Substitutions in a minibinder for an IS110-like transposase domain

The target is a transposase IS110-like N-terminal domain-containing protein from Hymenobacteraceae.

Target sequence: MEKPINPQAPSFMLGIDVSNDSLDVCLIRVSDGRQLCHKLNNNPSGFRRMKAWLKQHGCEAGADTLCCMEHTGMYTRQLVHYLLARGVHVWLESALQIKRSVGMVRGKDDKVDAQRIARYALLHQQEAQCLSLSGVTLERLKD

Starting binder sequence: SLLKRFEKLLEQASESHSSNADEALDAAIDRIFERFYNEFIKRLKKKAKKKKKKKKGKGSSAEDYYSKQNEKEWDKFFKKFMEEIEKAKKKQ

Structure prediction before any mutation:
Amino acid sequence: MEKPINPQAPSFMLGIDVSNDSLDVCLIRVSDGRQLCHKLNNNPSGFRRMKAWLKQHGCEAGADTLCCMEHTGMYTRQLVHYLLARGVHVWLESALQIKRSVGMVRGKDDKVDAQRIARYALLHQQEAQCLSLSGVTLERLKD
Amino acid sequence: SLLKRFEKLLEQASESHSSNADEALDAAIDRIFERFYNEFIKRLKKKAKKKKKKKKGKGSSAEDYYSKQNEKEWDKFFKKFMEEIEKAKKKQ
């Protein structure tokens, strides 16, 4: 049985719904399931404020955090790199896979909000495929 | 060069010997990342401005081309940025 070597499982799940100008974030504390949501700008000032907000709620915004978000284009790339620089475990997942796991939104809305992304990460963290800082990881982000 | 300036700032942050060394590095990462991002975006806006003048079109492939070039340039800078962070952590 081969498992990733992680001396401690993440204590927080962070789901992020990324838009061109904004981030919707949802933080779940694994110990008790407490859930908090916040909205930030999608720029470095917003990333810094996200860090502060996470730390305000007991999250170190580093190795204690598993962050999940959908694959998106260029406007997600800077956020991913910021999180990787901080040591956050970053998991990019397909919207389809998330919808299959957490149930379909009724109607025509294809978006998966930050809350559902965070819950997906909580339920499936043992299957997380986290990015690494290697050159292979940089090539995969180009895809 | 831009990358050389960022290398120097990161090195200065890693040379902190205070009891707050980890906090200093954490804050420096935020500061340097923001400077790096802003300089990179400024350069890309200059390039886009020149291309828009030629392209009277709109909502067209200009945004896509700009995006592809952004990804290449950003990945190069980010790789170097991460290498400098790793060096700074090892010098602790």

All structures and binding effects described here are inferred by computation, not observed in experiments.

Round 1 makes D26E, W74Q and F81Y in the starting binder, which is the template, or best design so far. D26 forms salt bridges with target K51, K55 and R86. W74 rests against target M74, R77, Q78 and H81 and hydrogen-bonds to H81, while F81 grazes target A85. How does the variant compare with the template in predicted affinity?

Result: It falls short, and no reliable bound arrangement emerges. Losing the broad tryptophan ring is a plausible cause, but the substitutions cannot be judged separately.

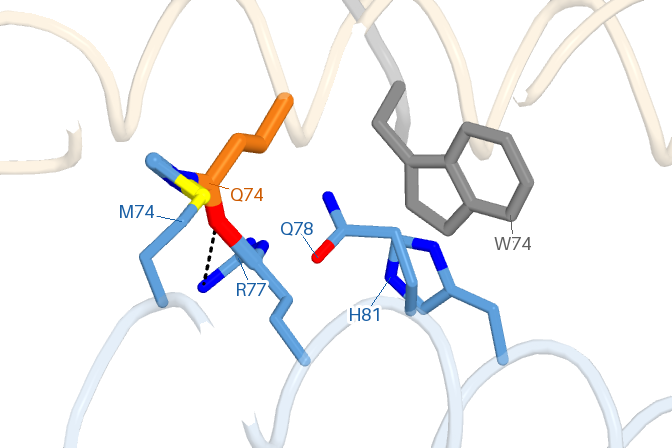
W74Q beside target M74, R77, Q78 and H81, with the old side chain gray, the new one orange and target residues blue. In every panel, a dashed line is a polar contact in that particular model; the text counts only contacts that most of the models share.

Round 2 makes D26W alone, replacing the second-helix aspartate that pairs with target K51, K55 and R86. Does this reduce predicted affinity?

Result: Yes, it does, and the binder's placement becomes uncertain. Tryptophan is bulky and uncharged, so it probably leaves this positive cluster without a suitable partner.

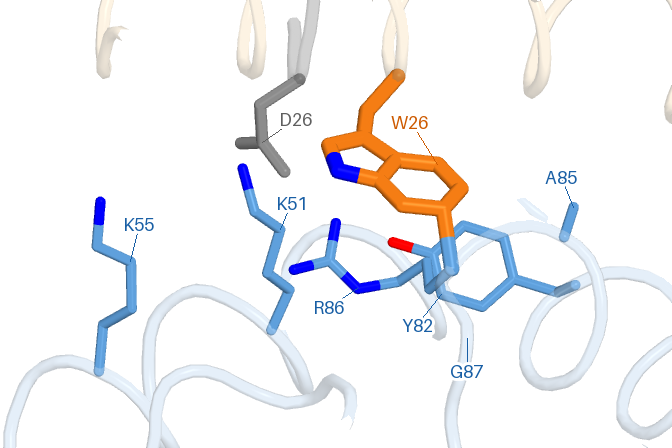
D26W with target K51, K55, Y82, A85, R86 and G87.

Round 3 makes D26F, putting a smaller aromatic ring in place of the same salt-bridging aspartate. Is it expected to be a help, a hindrance or neither for binding?

Result: A predicted hindrance, again without a dependable docking position. Both rings remove the negative charge, which suggests that nonpolar surface is a poor exchange for it here.

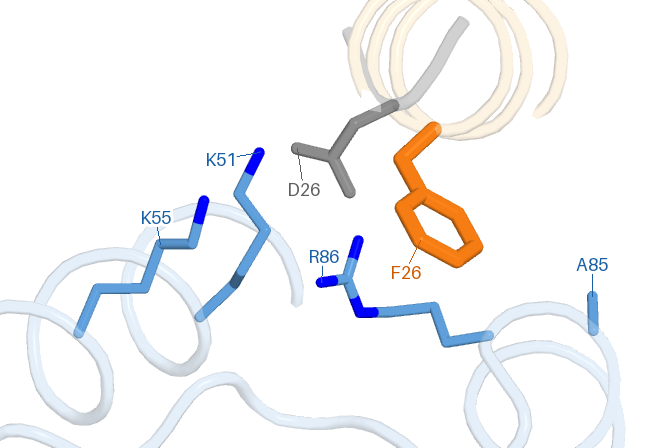
D26F with target K51, K55, A85 and R86.

Round 4 combines Y37F, E71V and D75T. Y37 lies against target P44 and Q78. In the binder's third helix, E71 touches target M74 and R77, and D75 forms a salt bridge with R77. Imagine a binder differing from the template only in these ways: how would its affinity compare?

Result: Lower predicted affinity, with the complex poorly defined. Removing both acids near R77 may matter, and valine and threonine are also poor helix formers. The lost tyrosine hydroxyl could contribute too.

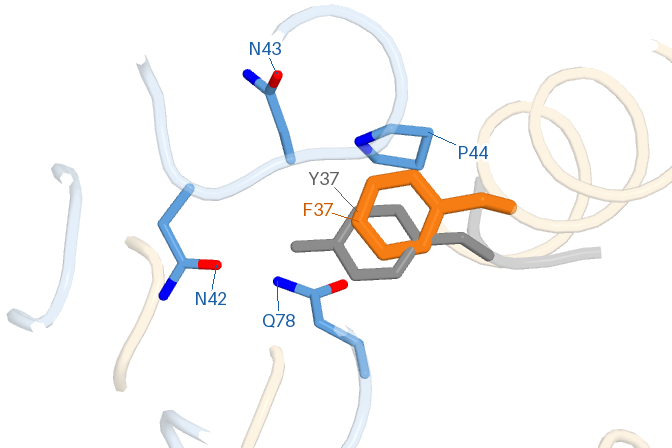
Y37F with target N42, N43, P44 and Q78.

Round 5 makes D30S, one helical turn beyond D26. Binder D30 forms a salt bridge with target K51, and both touches and hydrogen-bonds to target Y82. Following this substitution, how does modelled binding compare with the template's?

Result: It is predicted to bind worse, and its contacts cannot be assigned with confidence. Serine can hydrogen-bond, but it is shorter and neutral, so it probably cannot serve K51 and Y82 together.

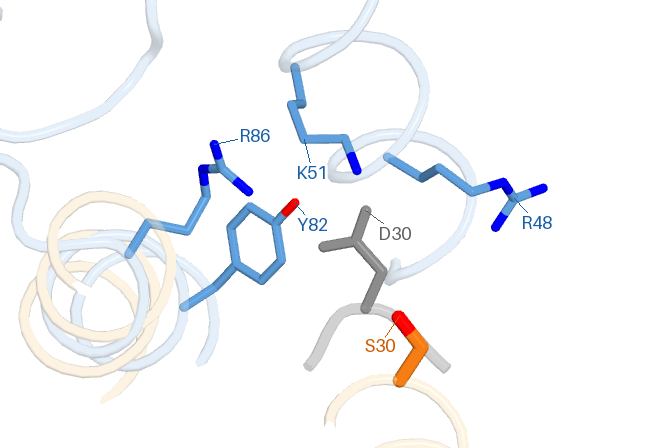
D30S, overlaid on the template's pose, with target R48, K51, Y82 and R86.

Round 6 combines D22Y, S61A and E71T. Binder D22 and S61 have no persistent contact with the target, while E71 touches target M74 and R77. Gain, loss or no change in predicted binding?

Result: Essentially no change, and the template stays. Y22 and A61 remain off the interface, and T71 still touches R77 but no longer M74. At least in this combination, position 71 appears not to need its charge.

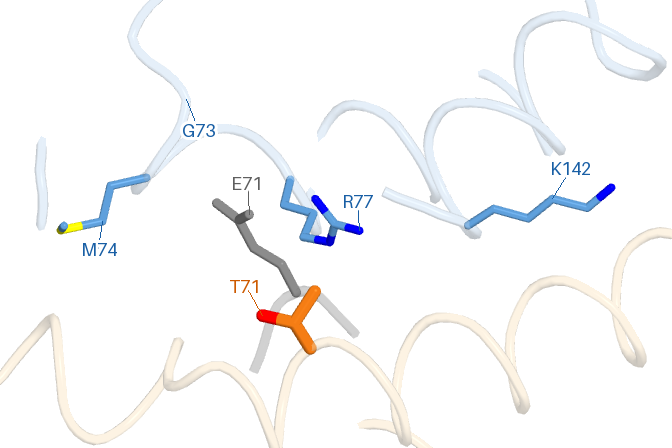
E71T with target G73, M74, R77 and K142.

Round 7 makes E34L in the second helix. Binder E34 leans on target P44 and forms a salt bridge with target R48. How does this variant measure up to the template in computed affinity?

Result: It falls short, with no trustworthy model of the complex. Leucine might suit the nonpolar proline ring, but it offers the arginine no countercharge, which is the likely cost.

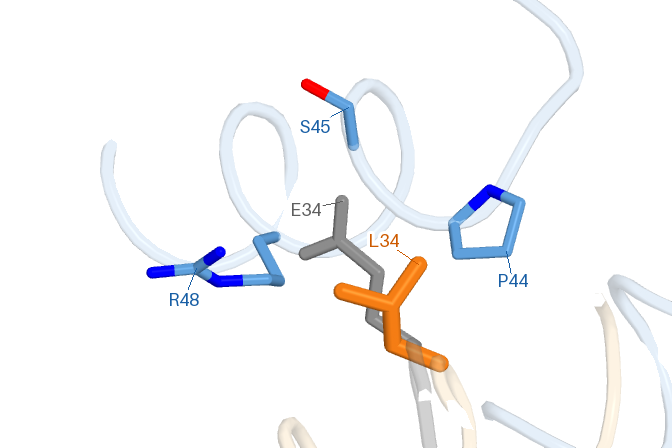
E34L with target P44, S45 and R48.

Round 8 combines D26G, I29T and F40R. D26 pairs with target K51, K55 and R86, whereas I29 only brushes target A85 and F40 only brushes target M74. Do these substitutions reduce predicted affinity?

Result: Yes, they do, and the binding mode is unresolved. Glycine removes the charge at position 26 and tends to loosen helices. That fits the earlier losses there, although the other substitutions may share the blame.

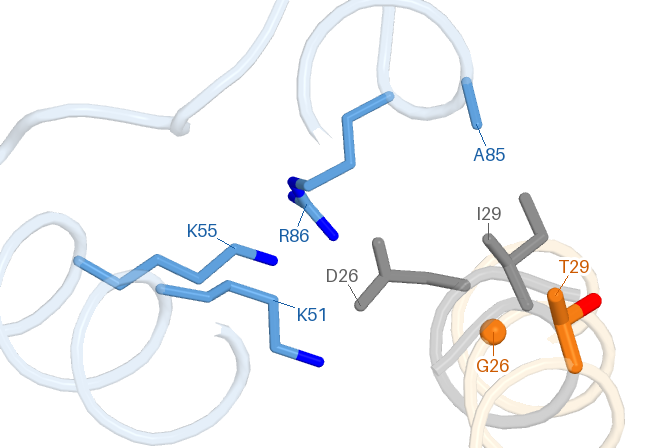
D26G and I29T, overlaid on the template's pose, with target K51, K55, A85 and R86.

Round 9 makes E34Y, replacing the glutamate that touches target P44 and pairs with target R48. What is the verdict for predicted binding: help, hindrance or neither?

Result: A hindrance, with no convincing placement on the target. Tyrosine can in principle stack on proline or arginine, yet it fares poorly, as leucine does. The missing negative charge is the simplest shared explanation.

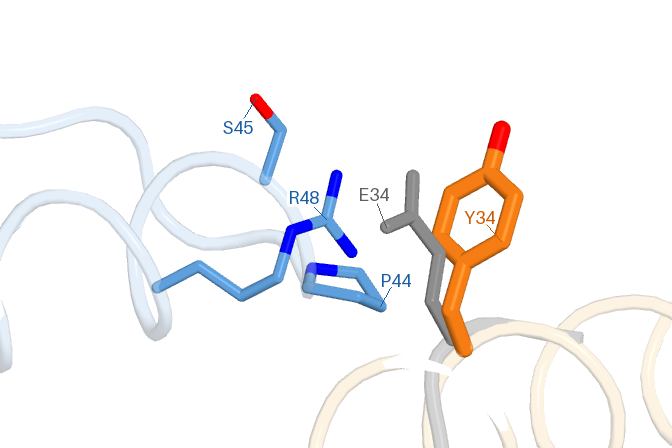
E34Y with target P44, S45 and R48.

Round 10 makes I29P in the second helix, where the isoleucine has only a slight contact with target A85. If a binder differs from the template by this alone, how would its affinity compare?

Result: Lower predicted affinity, and the docking is uncertain. So small a contact hardly explains the loss. Proline lacks the backbone hydrogen that a helix needs, and it probably distorts the stretch carrying binder D26, D30 and F33.

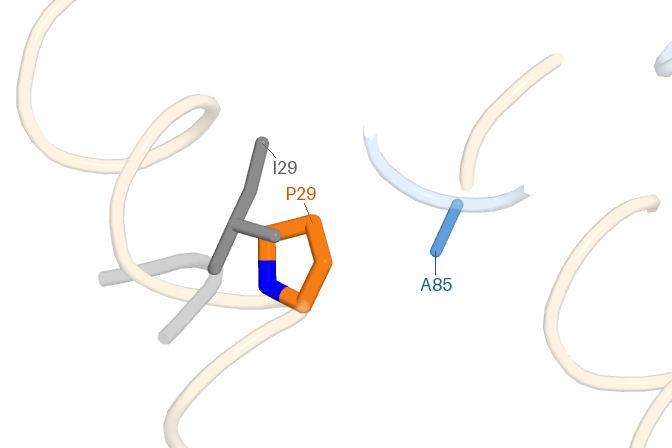
I29P with target A85.

Round 11 makes F40Y, adding a hydroxyl to a second-helix ring that just reaches target M74. Following this substitution, how does the binder compare with the template?

Result: It is predicted to bind better and becomes the template. Y40 now lightly touches target Q78 instead. A polar tip may suit an interface edge near glutamine, but no hydrogen bond appears, and the contacts do not clearly explain the gain.

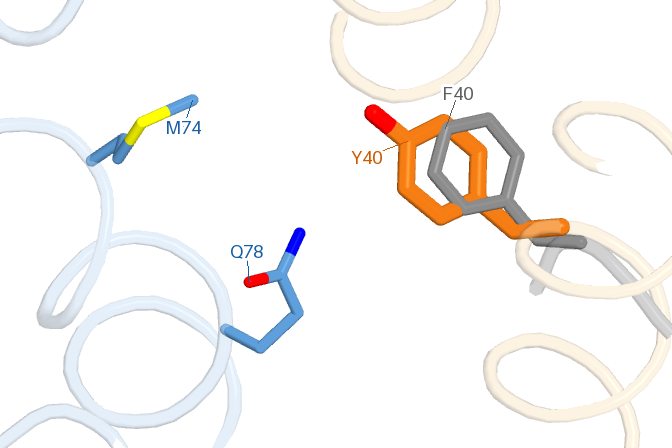
F40Y with target M74 and Q78.

Round 12 makes M82L in the template carrying Y40. Binder M82, in the third helix, nestles against target L84, A85 and L133. Gain, loss or no change in computed binding?

Result: A large predicted gain, and this variant becomes the template. Surprisingly, L82 keeps no consistent target contact in this model. The binder shifts, with D26 gaining packing against target K51 and F33 against target P44, while F33 leaves target H81. The shorter, branched leucine may let the helices seat better, so the benefit seems indirect.

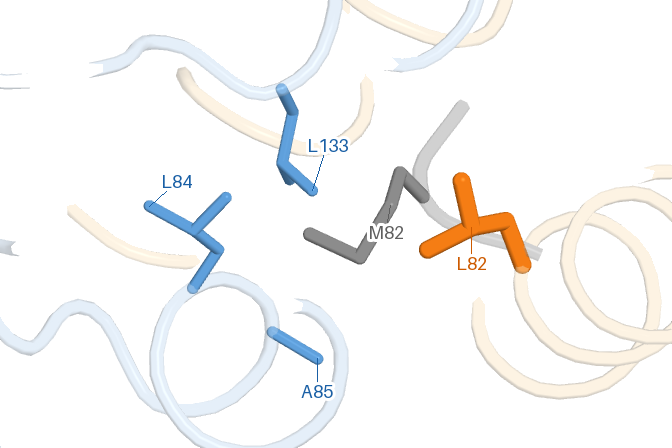
M82L with target L84, A85 and L133.

Round 13 adds E23D, K79Q and I85Q to the template carrying Y40 and L82. Binder E23 and I85 make no lasting target contact, and K79 skims target L141. How does the variant compare with the template in predicted affinity?

Result: It outperforms the template and replaces it, carrying all three substitutions forward. Q79 hydrogen-bonds to target T137, Q85 grazes target A85, and D23 stays clear of the target. The binder shifts again, bringing F78 against target A85. Glutamine's amide suits a threonine hydroxyl, but no single substitution can be given the credit.

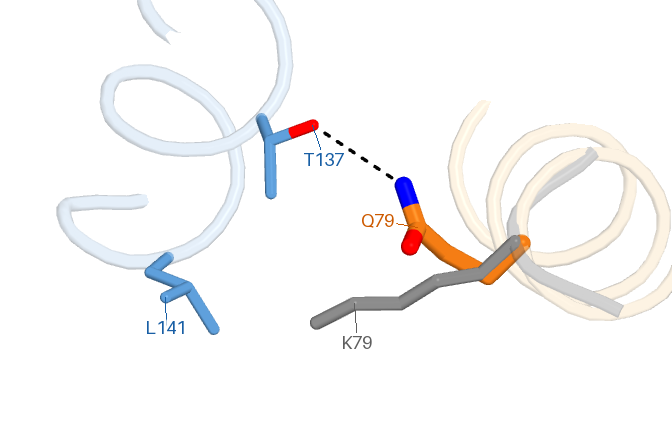
K79Q with target T137 and L141.

Round 14 makes F81L in the third helix. In the current template, binder F81 sits against target A85. Does this substitution reduce predicted affinity?

Result: Yes, sharply, and no bound arrangement is credible. Leucine keeps the hydrophobic character but has less reach and no flat face. The ring may be needed to cover the small alanine or to brace the binder's own helices.

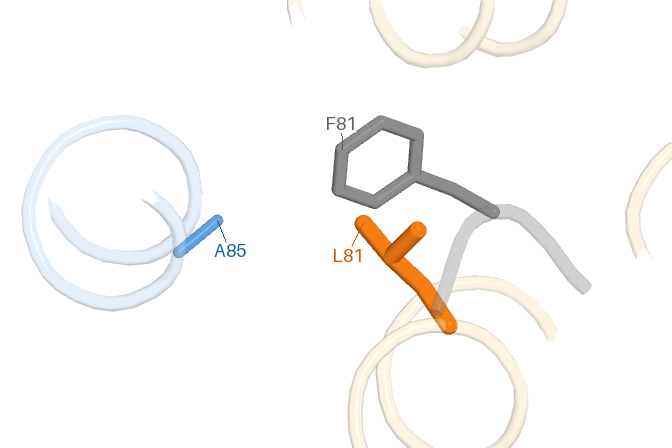
F81L with target A85.

Round 15 combines E34M, K72G and D75P. E34 touches target P44 and pairs with target R48, K72 has no regular target contact, and D75 pairs with target R77. Help, hindrance or neither for modelled binding?

Result: A severe predicted hindrance, leaving the binder's position undetermined. Both acids are gone, and glycine and proline probably disrupt the third helix around binder W74. Any of these could contribute.

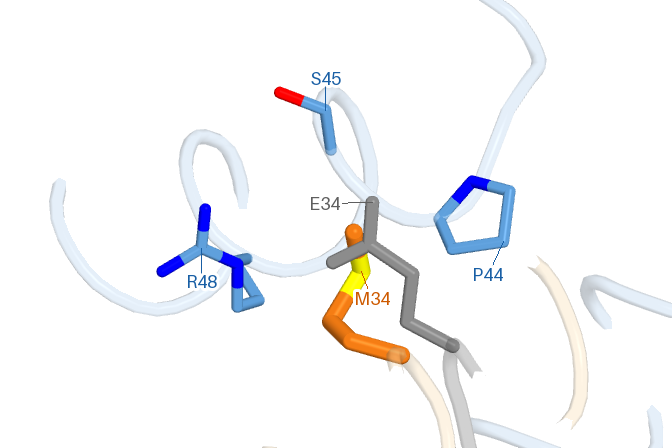
E34M with target P44, S45 and R48.

Round 16 makes D75A, replacing the aspartate that forms a salt bridge with target R77. Imagine the template with only this substitution: how would its affinity compare?

Result: Lower predicted affinity, so the template stays. The binder shifts, and A75 makes only glancing contact with target R140. Since alanine favors helices, the lost salt bridge is a likelier cause than a damaged backbone.

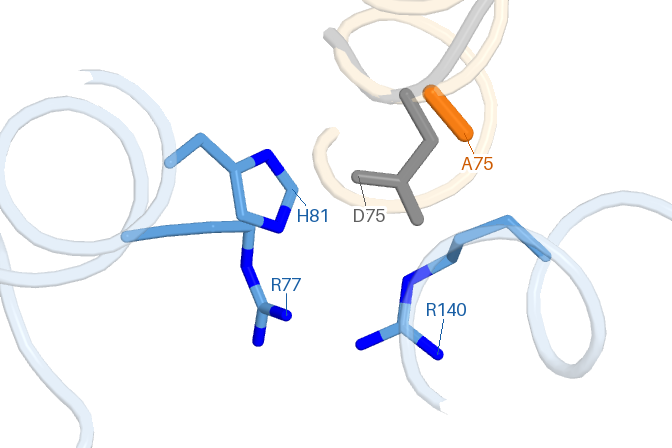
D75A with target R77, H81 and R140.

The best design overall comes from round 13 and carries E23D, F40Y, K79Q, M82L and I85Q. It is predicted to bind far better than the starting binder, with a confidently modelled interface.

Final binder sequence: SLLKRFEKLLEQASESHSSNADDALDAAIDRIFERFYNEYIKRLKKKAKKKKKKKKGKGSSAEDYYSKQNEKEWDKFFQKFLEEQEKAKKKQ

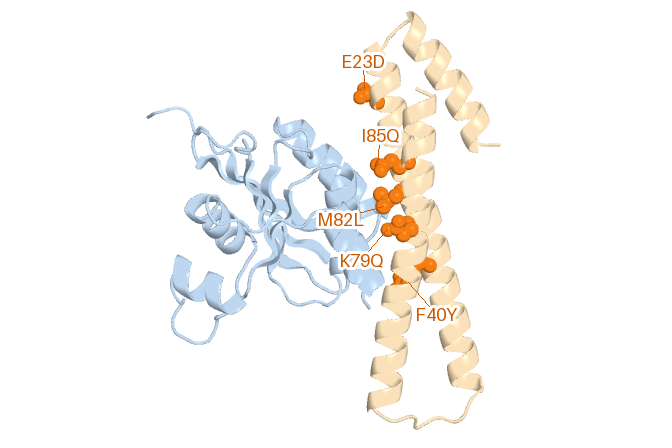
The final complex, with the target pale blue, the binder pale orange and side chains that differ from the start as orange spheres.

For this target, the predictions favor acidic side chains facing its lysines and arginines. Binder D26 pairs with target K51, K55 and R86, D30 with K51, E34 with R48, and D75 with R77. Every uncharged replacement tried alone at these positions lowers predicted binding. Binder E71 also pairs with R77 in the final model, but seems more tolerant.

Alongside the charges, the models favor aromatic packing. Binder F33 meets target P44, F47 and Y82, Y37 meets P44 and Q78, and W74 meets R77 and Q78 while hydrogen-bonding to H81. Binder F78 lies against target H81, A85 and L133, and F81 against A85. Of these, only F81 is tested alone, and leucine is a poor stand-in.

The predictions also prefer tyrosine at binder position 40 and leucine at 82, which touches target L133 in the final model. Glutamine at 79 offers a hydrogen bond to target T137, though its separate value is unknown. They argue against neutralizing the key acids, trading away the ring at 81, and putting proline or, less certainly, glycine into the interface helices.